# Editing a minibinder against a tail fiber protein

The target is a tail fiber protein, or possibly one domain of it: MTLPSSGSLSTQQINVELGNPQDARLDVNAAEMRILCGAATTGQVSIAGAYGRMPTGQYILTSAQLQAAPNAQYGYRVFATGSKINNIVFKGYNLTIVAWNDYDKVLGIGVDQTNAPTNLVTNFWSSVTGYLGAPTQYTSDLGGNTVYGWTWNGTNPFPVSSVQMVQIV

The starting binder: LTEEKKLMRFVFANMTFEELIKMLRKGAILTVNGKKFYLEPYSEEEVEKVIEEYEKMGKSMQEIASEVVESGKIKEINVN

Structure prediction before any mutation:
């Protein structure tokens, strides 16, 4: 869902776009608001920056530690406390996993349906990884999910408590 | 650990404990990178041990996932 490009813009509409209850208290200086509005991490936030946000394929990811060291995992997992993705809808499927295993160097994206198409996910981007291209790994039925994976040999893209924009296409 | 088993471990560690136990009881056919694998079902004694380790001994989902992929119960299904 995308905010309107002009006209009225309500706190209810912004909350829905952020994946919050529609009547939640809105903190205009919060990290997710800054990403929504395209604002810097400090300084003034202009609500006018929220018009037309978020384009298809862009998501606001709030990362939690999903599993402790030594085989630490980070990111979003449905029902994992402290993790969030503002919009779970991806090409008609529901995202359940957007996560990184720091031990095995695997980034994984899961949807809540078995046997989703092997080519459903075509790219991933974050500021840390850059564009990863098409997934190199796929599993079609694991716990009611289809999971698309990359091996990527870098630092954790999803630090605990981080809030960032990612692209999933 | 093979690329396929790394992805399996990733996914198992991201399951809920309840969903993992259901899978261990029933077994599973797993398709990873176009290859098929069979997870042999755990016996009830094996399942009870996993439950005890998780609930009473505080073993993490990552530790359990590692043990599952290293258990010898996951075998590639060869298609001729």
């Amino acid at each position: 869902m995308t905010l309107p490009s002009s006209g009225s813009l309500s706190t209810q509409q912004i909350n829905v776009e952020l994946g919050n209850p529609q009547d939640a208290r809105l903190d205009v200086n919060a990290a997710e608001m800054r990403i929504l509005c395209g604002a810097a991490t400090t300084g003034q936030v202009s609500i006018a920056g929220a018009y037309g946000r978020m384009p298809t394929g862009q998501y606001i990811l709030t990362s939690a530690q999903l599993q402790a060291a030594p085989n630490a995992q980070y990111g979003y997992r449905v029902f994992a406390t402290g993790s969030k993705i503002n919009n779970i809808v991806f090409k008609g499927y529901n995202l359940t996993i957007v996560a990184w295993n720091d031990y095995d160097k695997v980034l994984g994206i899961g949807v809540d349906q078995t046997n989703a198409p092997t080519n459903l996910v075509t790219n991933f981007w974050s500021s840390v990884t850059g564009y990863l291209g098409a997934p190199t790994q796929y599993t079609s039925d694991l716990g009611g999910n289809t999971v698309y994976g990359w091996t990527w040999n870098g630092t954790n893209p999803f630090p605990v408590s981080s809030v960032q924009m990612v692209q999933i296409v | 650990l093979t690329e396929e088993k790394k992805l399996m471990r990733f996914v198992f560690a991201n399951m809920t404990f309840e969903e993992l136990i259901k899978m261990l009881r029933k077994g599973a056919i797993l398709t990873v990178n176009g290859k098929k694998f069979y997870l042999e079902p755990y016996s009830e004694e094996e399942v009870e041990k996993v439950i005890e380790e998780y609930e009473k001994m505080g073993k993490s989902m990552q530790e359990i996932a590692s043990e599952v992929v290293e258990s010898g119960k996951i075998k590639e299904i060869n298609v001729n």

Every structure here is computed, and every verdict on binding is a prediction drawn from a modeled interface, with nothing measured.

## Helix 1 and the loop at position 33

F10M, in the binder's first helix, ranks worse than the starting design. Phe10 lies against the target's Ile97, Ala99, Asn101, Val106, Gly108 and Val147, whereas the methionine variant cannot be placed reliably. A broad, rigid ring probably covers this largely nonpolar patch better than a flexible chain.

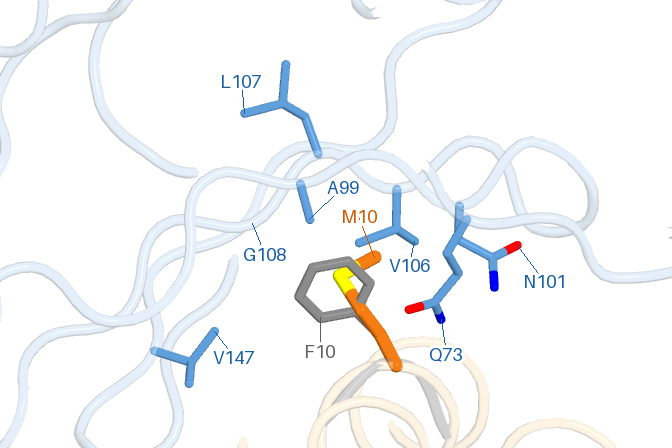
F10M laid onto the earlier pose near target Ala99, Val106 and Val147, with the old side chain gray, the new one orange and target residues blue. The close-ups each come from a single predicted structure, whose polar contacts are dashed; the discussion ignores those that don't recur across predictions.

L7M, in the same helix, ranks better and becomes the working design. Leucine touches the target's Gln137, Tyr138 and Thr139; methionine gives up Tyr138 but reaches Val147 and Gly149. Its longer, unbranched chain may fit slightly differently enough to help in this setting.

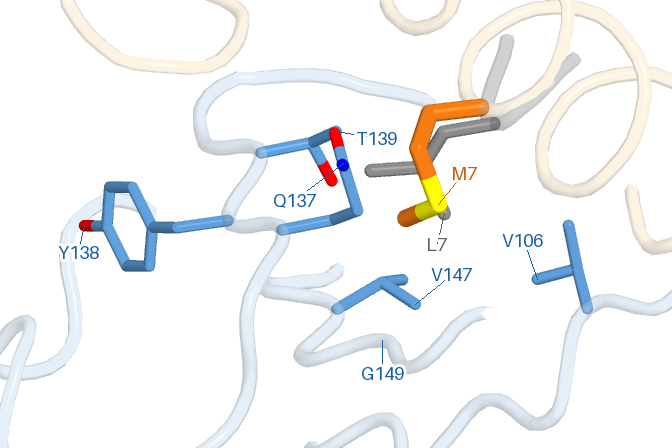
L7M with target Gln137, Tyr138, Thr139, Val147 and Gly149.

Pairing K6Y in helix 1 with M61Q in helix 4 makes the binder far less likely to bind, by the model. Lys6 had rested against target Asp104, and Met61's backbone had hydrogen-bonded to target Gln67. No dependable pose remains. Removing a positive charge beside an aspartate could hurt, but either edit may be responsible.

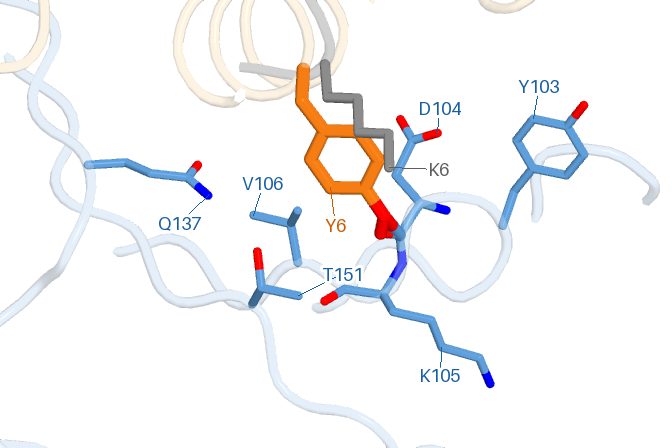
K6Y with target Tyr103, Asp104 and Val106.

N33G, in the loop after strand 1, comes out behind in the prediction. Asn33 hydrogen-bonds to the target's Gln137 and the backbone of Tyr138, and the glycine variant's placement is uncertain. Glycine has no side chain and loosens the backbone, which this version of the binder may tolerate poorly.

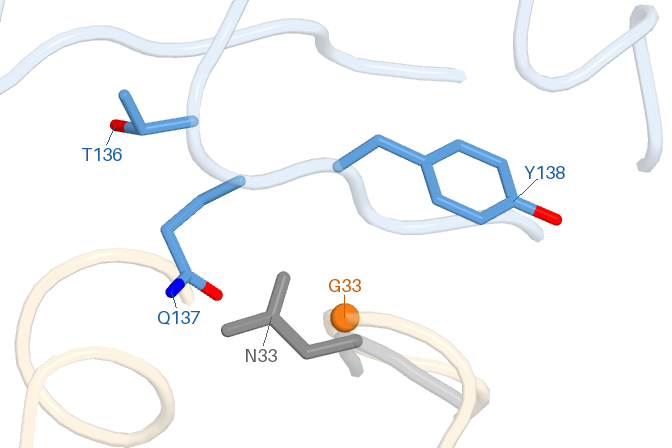
N33G with target Thr136, Gln137 and Tyr138.

## Strand 1, helix 4 and their neighbors

A variant combining K6A and A13G in helix 1 with I29Y and L30R in strand 1 ranks far worse. The original residues touch the target's Asp104, Gln67, Asp141 (faintly) and Leu142, respectively, and the model now finds no convincing arrangement. Glycine can destabilize a helix and arginine is a poor partner for leucine, though neither effect is isolated.

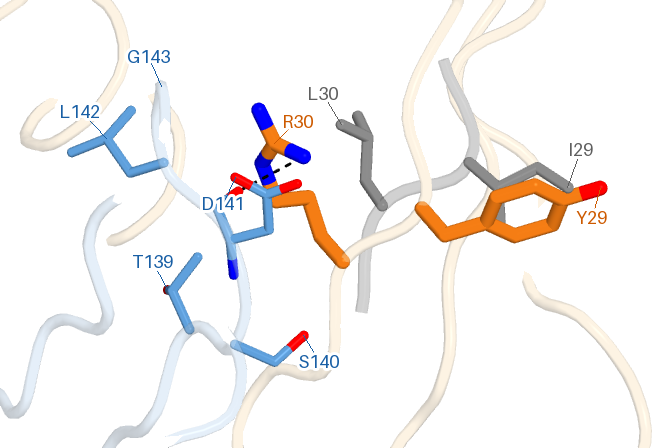
L30R and I29Y with target Asp141 and Leu142.

T16P, L30F and Q62F together rank far better, and the working design takes all three. Loop residue 16 makes no lasting target contact either way. Phe30 keeps target Leu142 and adds Asp141. In helix 4, Phe62 trades glutamine's hydrogen bonds to target Gln73 and Asn101 for packing against Asn101 and Tyr103, while staying on Gln67 and Asn71. Both rings plausibly bury more surface, but the credit belongs to the set.

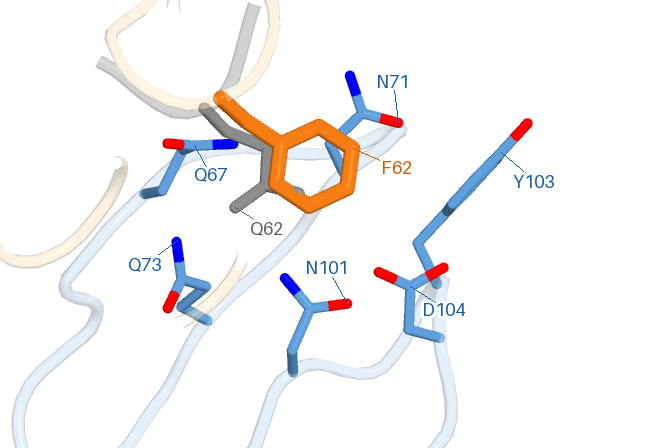
Q62F with target Gln67, Asn71, Asn101 and Tyr103.

With N33D and F62Y, the prediction falls far behind the working design. Asp33 keeps the bonds to target Tyr138 but loses the one to Gln137. Tyr62 no longer touches target Asn101 or makes the backbone bond to Gln67. The added charge or the added hydroxyl might be costly to bury, despite how conservative both edits look.

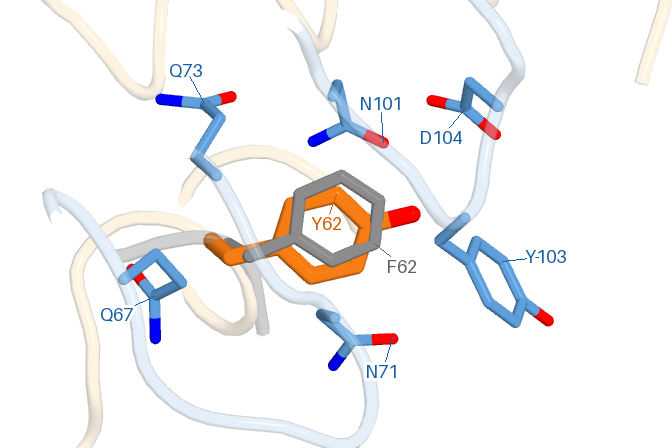
F62Y with target Gln67, Asn71, Asn101 and Tyr103.

R9Q, back in helix 1, ranks far worse on its own. Arg9 forms a salt bridge with target Asp104 and leans on Tyr103, whereas glutamine offers only a hydrogen bond to Asp104. The binder's Met7 and Phe62 also lose contacts. Arginine's charge and reach appear to steady this part of the interface.

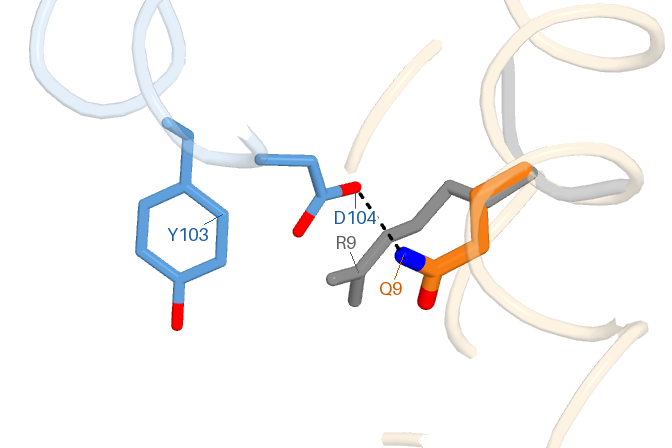
R9Q with target Tyr103 and Asp104.

A13M with I29T is more likely to bind, by the model, and both edits are kept. Ala13 only grazes the target's Gln67, Gln73 and Arg77, while methionine settles against the two glutamines. Position 29 just brushes target Asp141 before and after. Filling space beside helix 1 is the more visible explanation, although I29T could contribute.

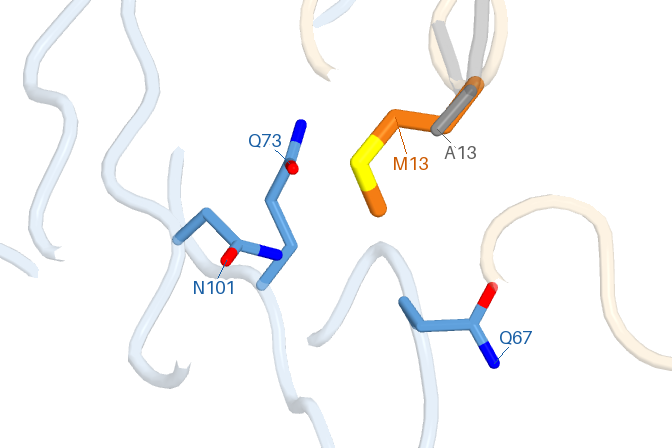
A13M with target Gln67, Gln73 and Asn101.

## The edges of the interface

The combination of F30L, N33M and S60L comes out far behind in the prediction. Leu30 loses target Asp141, and Met33 drops the side-chain hydrogen bonds to target Gln137 and Tyr138 while retaining the backbone pairing. Leu60, in the loop before helix 4, makes fuller contact with target Gln67, which apparently cannot compensate. The blame cannot be divided among the edits.

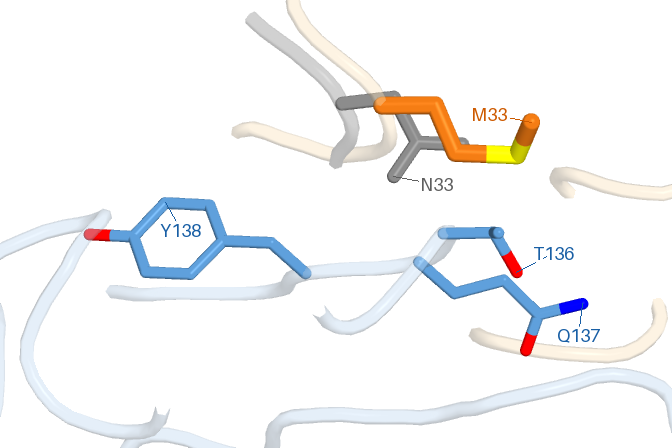
N33M with target Thr136, Gln137 and Tyr138.

S60T leaves the ranking about the same and is not adopted. Threonine's extra methyl group turns a glancing touch on target Gln67 into real packing, but that seems to be worth little here.

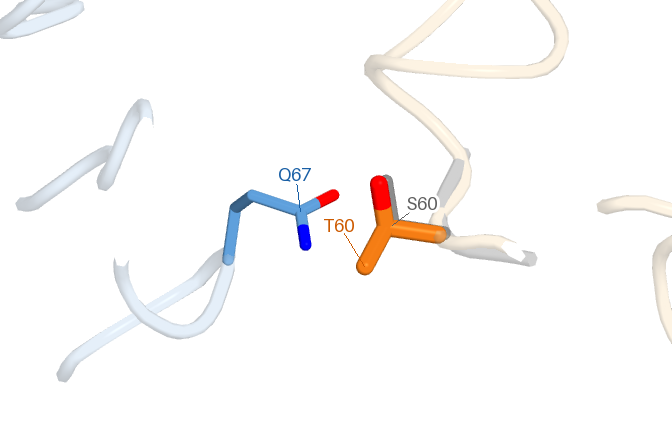
S60T with target Gln67.

E3A in helix 1 and M57E in helix 3 together come out roughly level, so the working design stands. Glu3 only skims the target's Gln137 and Thr151 at this stage, and alanine still skims Gln137. Residue 57 has no consistent target contact in either form, so there is little interface to lose.

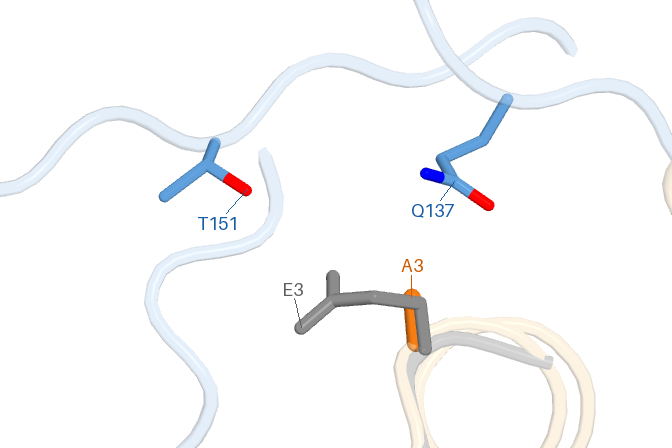
E3A with target Gln137 and Thr151.

## The nonpolar contacts and surrounding polar residues

Making M7R, F10A, T29V and F30R at once ranks far worse. The binder adopts a different pose, with none of these positions holding on to the target. Met7 and Phe10 had covered the area around target Val147, and Phe30 had covered Leu142. Replacing them with charges or a small methyl group likely removes much of the hydrophobic footing.

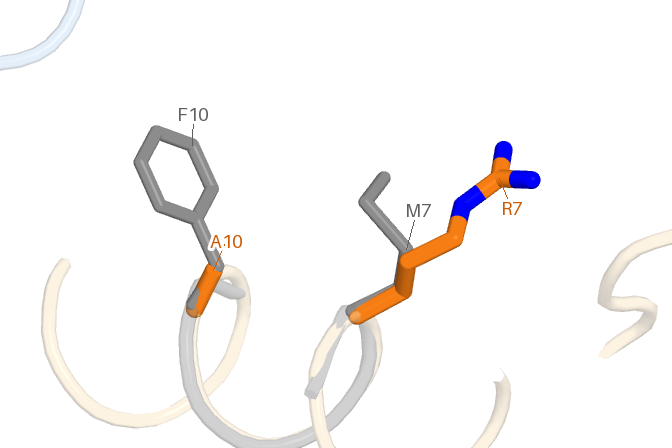
F10A and M7R, with the old binder laid onto the new pose and no target residue close enough to draw.

By the model, a variant carrying K6E, N33T and F62Q is far less likely to bind. It has no trustworthy pose, so only the old contacts offer clues. Glu6 would put a negative charge beside target Asp104, Thr33 may not reproduce asparagine's hydrogen bonds, and Gln62 removes the ring beside target Tyr103. Any of these could matter.

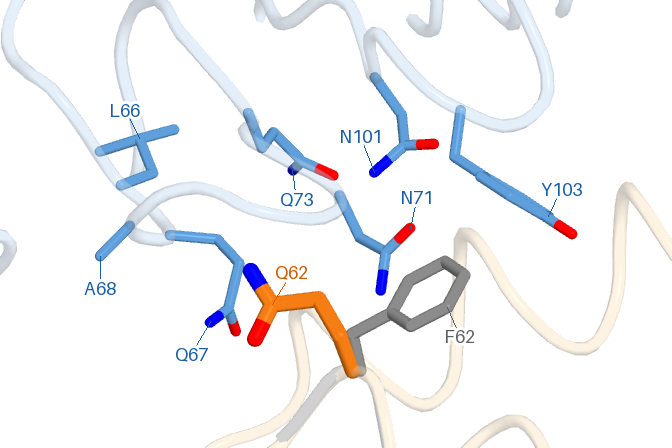
F62Q laid onto the earlier pose near target Gln67, Asn71 and Tyr103.

F12L, M23L, N33G and M57E jointly rank better and enter the working design. Leu12 in helix 1 stays on target Leu142, and Leu23 in helix 2 now sits against it, where methionine hardly reached. Gly33 keeps only the backbone pairing with target Tyr138, and Glu57 remains out of contact. N33G ranked worse alone in an earlier design, so either the surroundings now accommodate it or the other edits, perhaps through leucine packing, outweigh its cost.

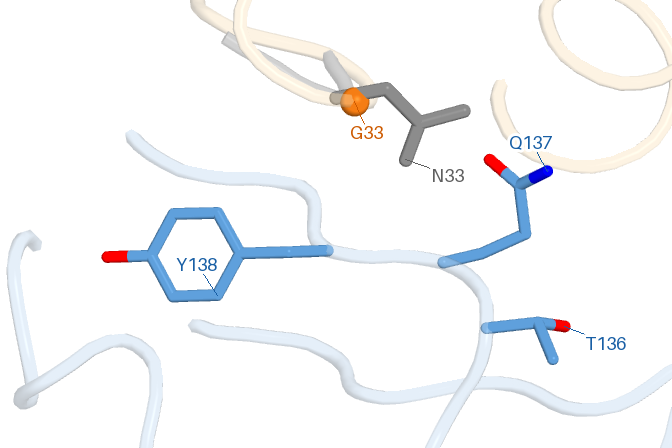
N33G with target Thr136, Gln137 and Tyr138.

M7L, restoring the original helix 1 residue, ranks about the same, and methionine stays. Leucine exchanges the target's Val147 and Gly149 for Tyr138 and Thr139 while keeping Gln137. Methionine's earlier advantage therefore seems to depend on the rest of the binder.

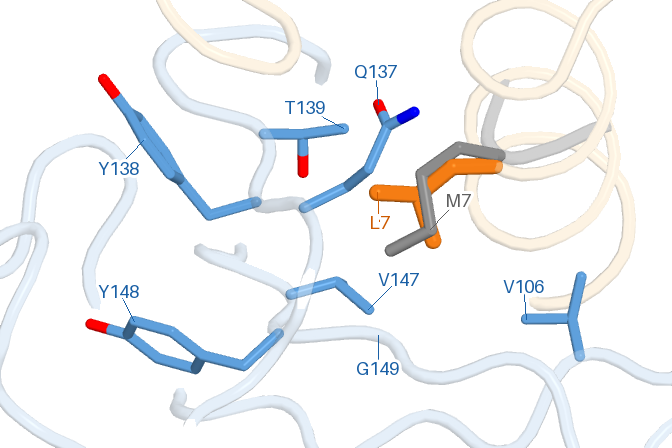
M7L with target Gln137, Tyr138, Thr139, Val147 and Gly149.

L23Q with F62Q comes out behind in the prediction and is set aside. Gln23 still touches target Leu142 and adds a hydrogen bond to the Gly143 backbone. Gln62 bonds to target Asn101 but loses Tyr103. The new hydrogen bonds may not repay the lost nonpolar surface, since those polar groups must first shed water.

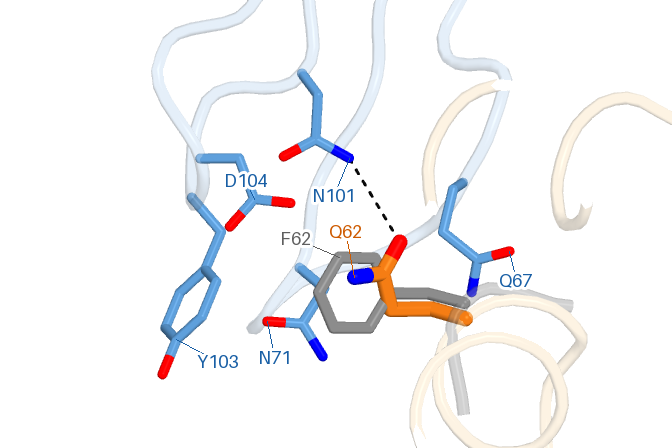
F62Q with target Gln67, Asn71, Asn101 and Tyr103.

## The resulting interface

The best design overall carries L7M, F12L, A13M, T16P, M23L, I29T, L30F, N33G, M57E and Q62F. It ranks far better than the start, and its interface is predicted with confidence.

Its sequence is: LTEEKKMMRFVLMNMPFEELIKLLRKGATFTVGGKKFYLEPYSEEEVEKVIEEYEKEGKSMFEIASEVVESGKIKEINVN

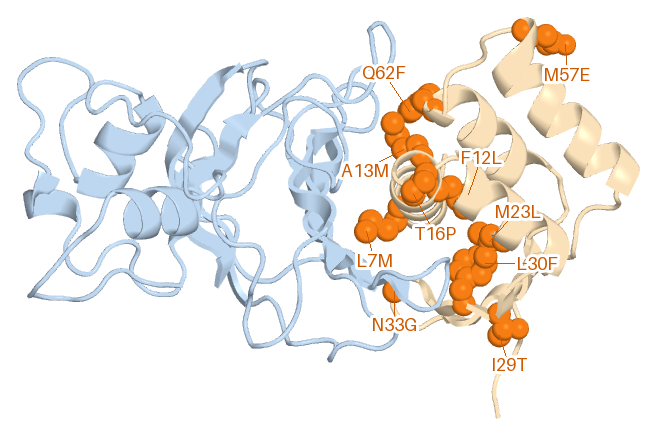
The whole final complex, with the target pale blue, the binder pale orange and side chains that differ from the start as orange spheres.

The predictions favor a binder anchored by helix 1, with aromatic Phe10 on the patch around target Ile97, Val106 and Val147, and Arg9 paired with target Asp104. Single edits support both. Binder position 7 accepts methionine or leucine, and Asn14, never edited, hydrogen-bonds to target Gln73 and Arg77.

With support from combined edits only, the predictions also favor nonpolar residues around target Leu142 (Leu12, Leu23 and Phe30), Met13 against target Gln67 and Gln73, and Phe62 beside target Tyr103. Binder residues 31 and 33 pair through their backbones with target Ser140 and Tyr138, and whether glycine can replace Asn33 appears to depend on the accompanying edits. Binder positions 3, 57 and 60 look tolerant of the modest range tried.

The changes to avoid, by the model, are losing the ring at position 10 or the arginine at position 9. Less certainly, it is best to avoid replacing Lys6 or putting polar or charged side chains at the nonpolar contacts, even where they would add a hydrogen bond.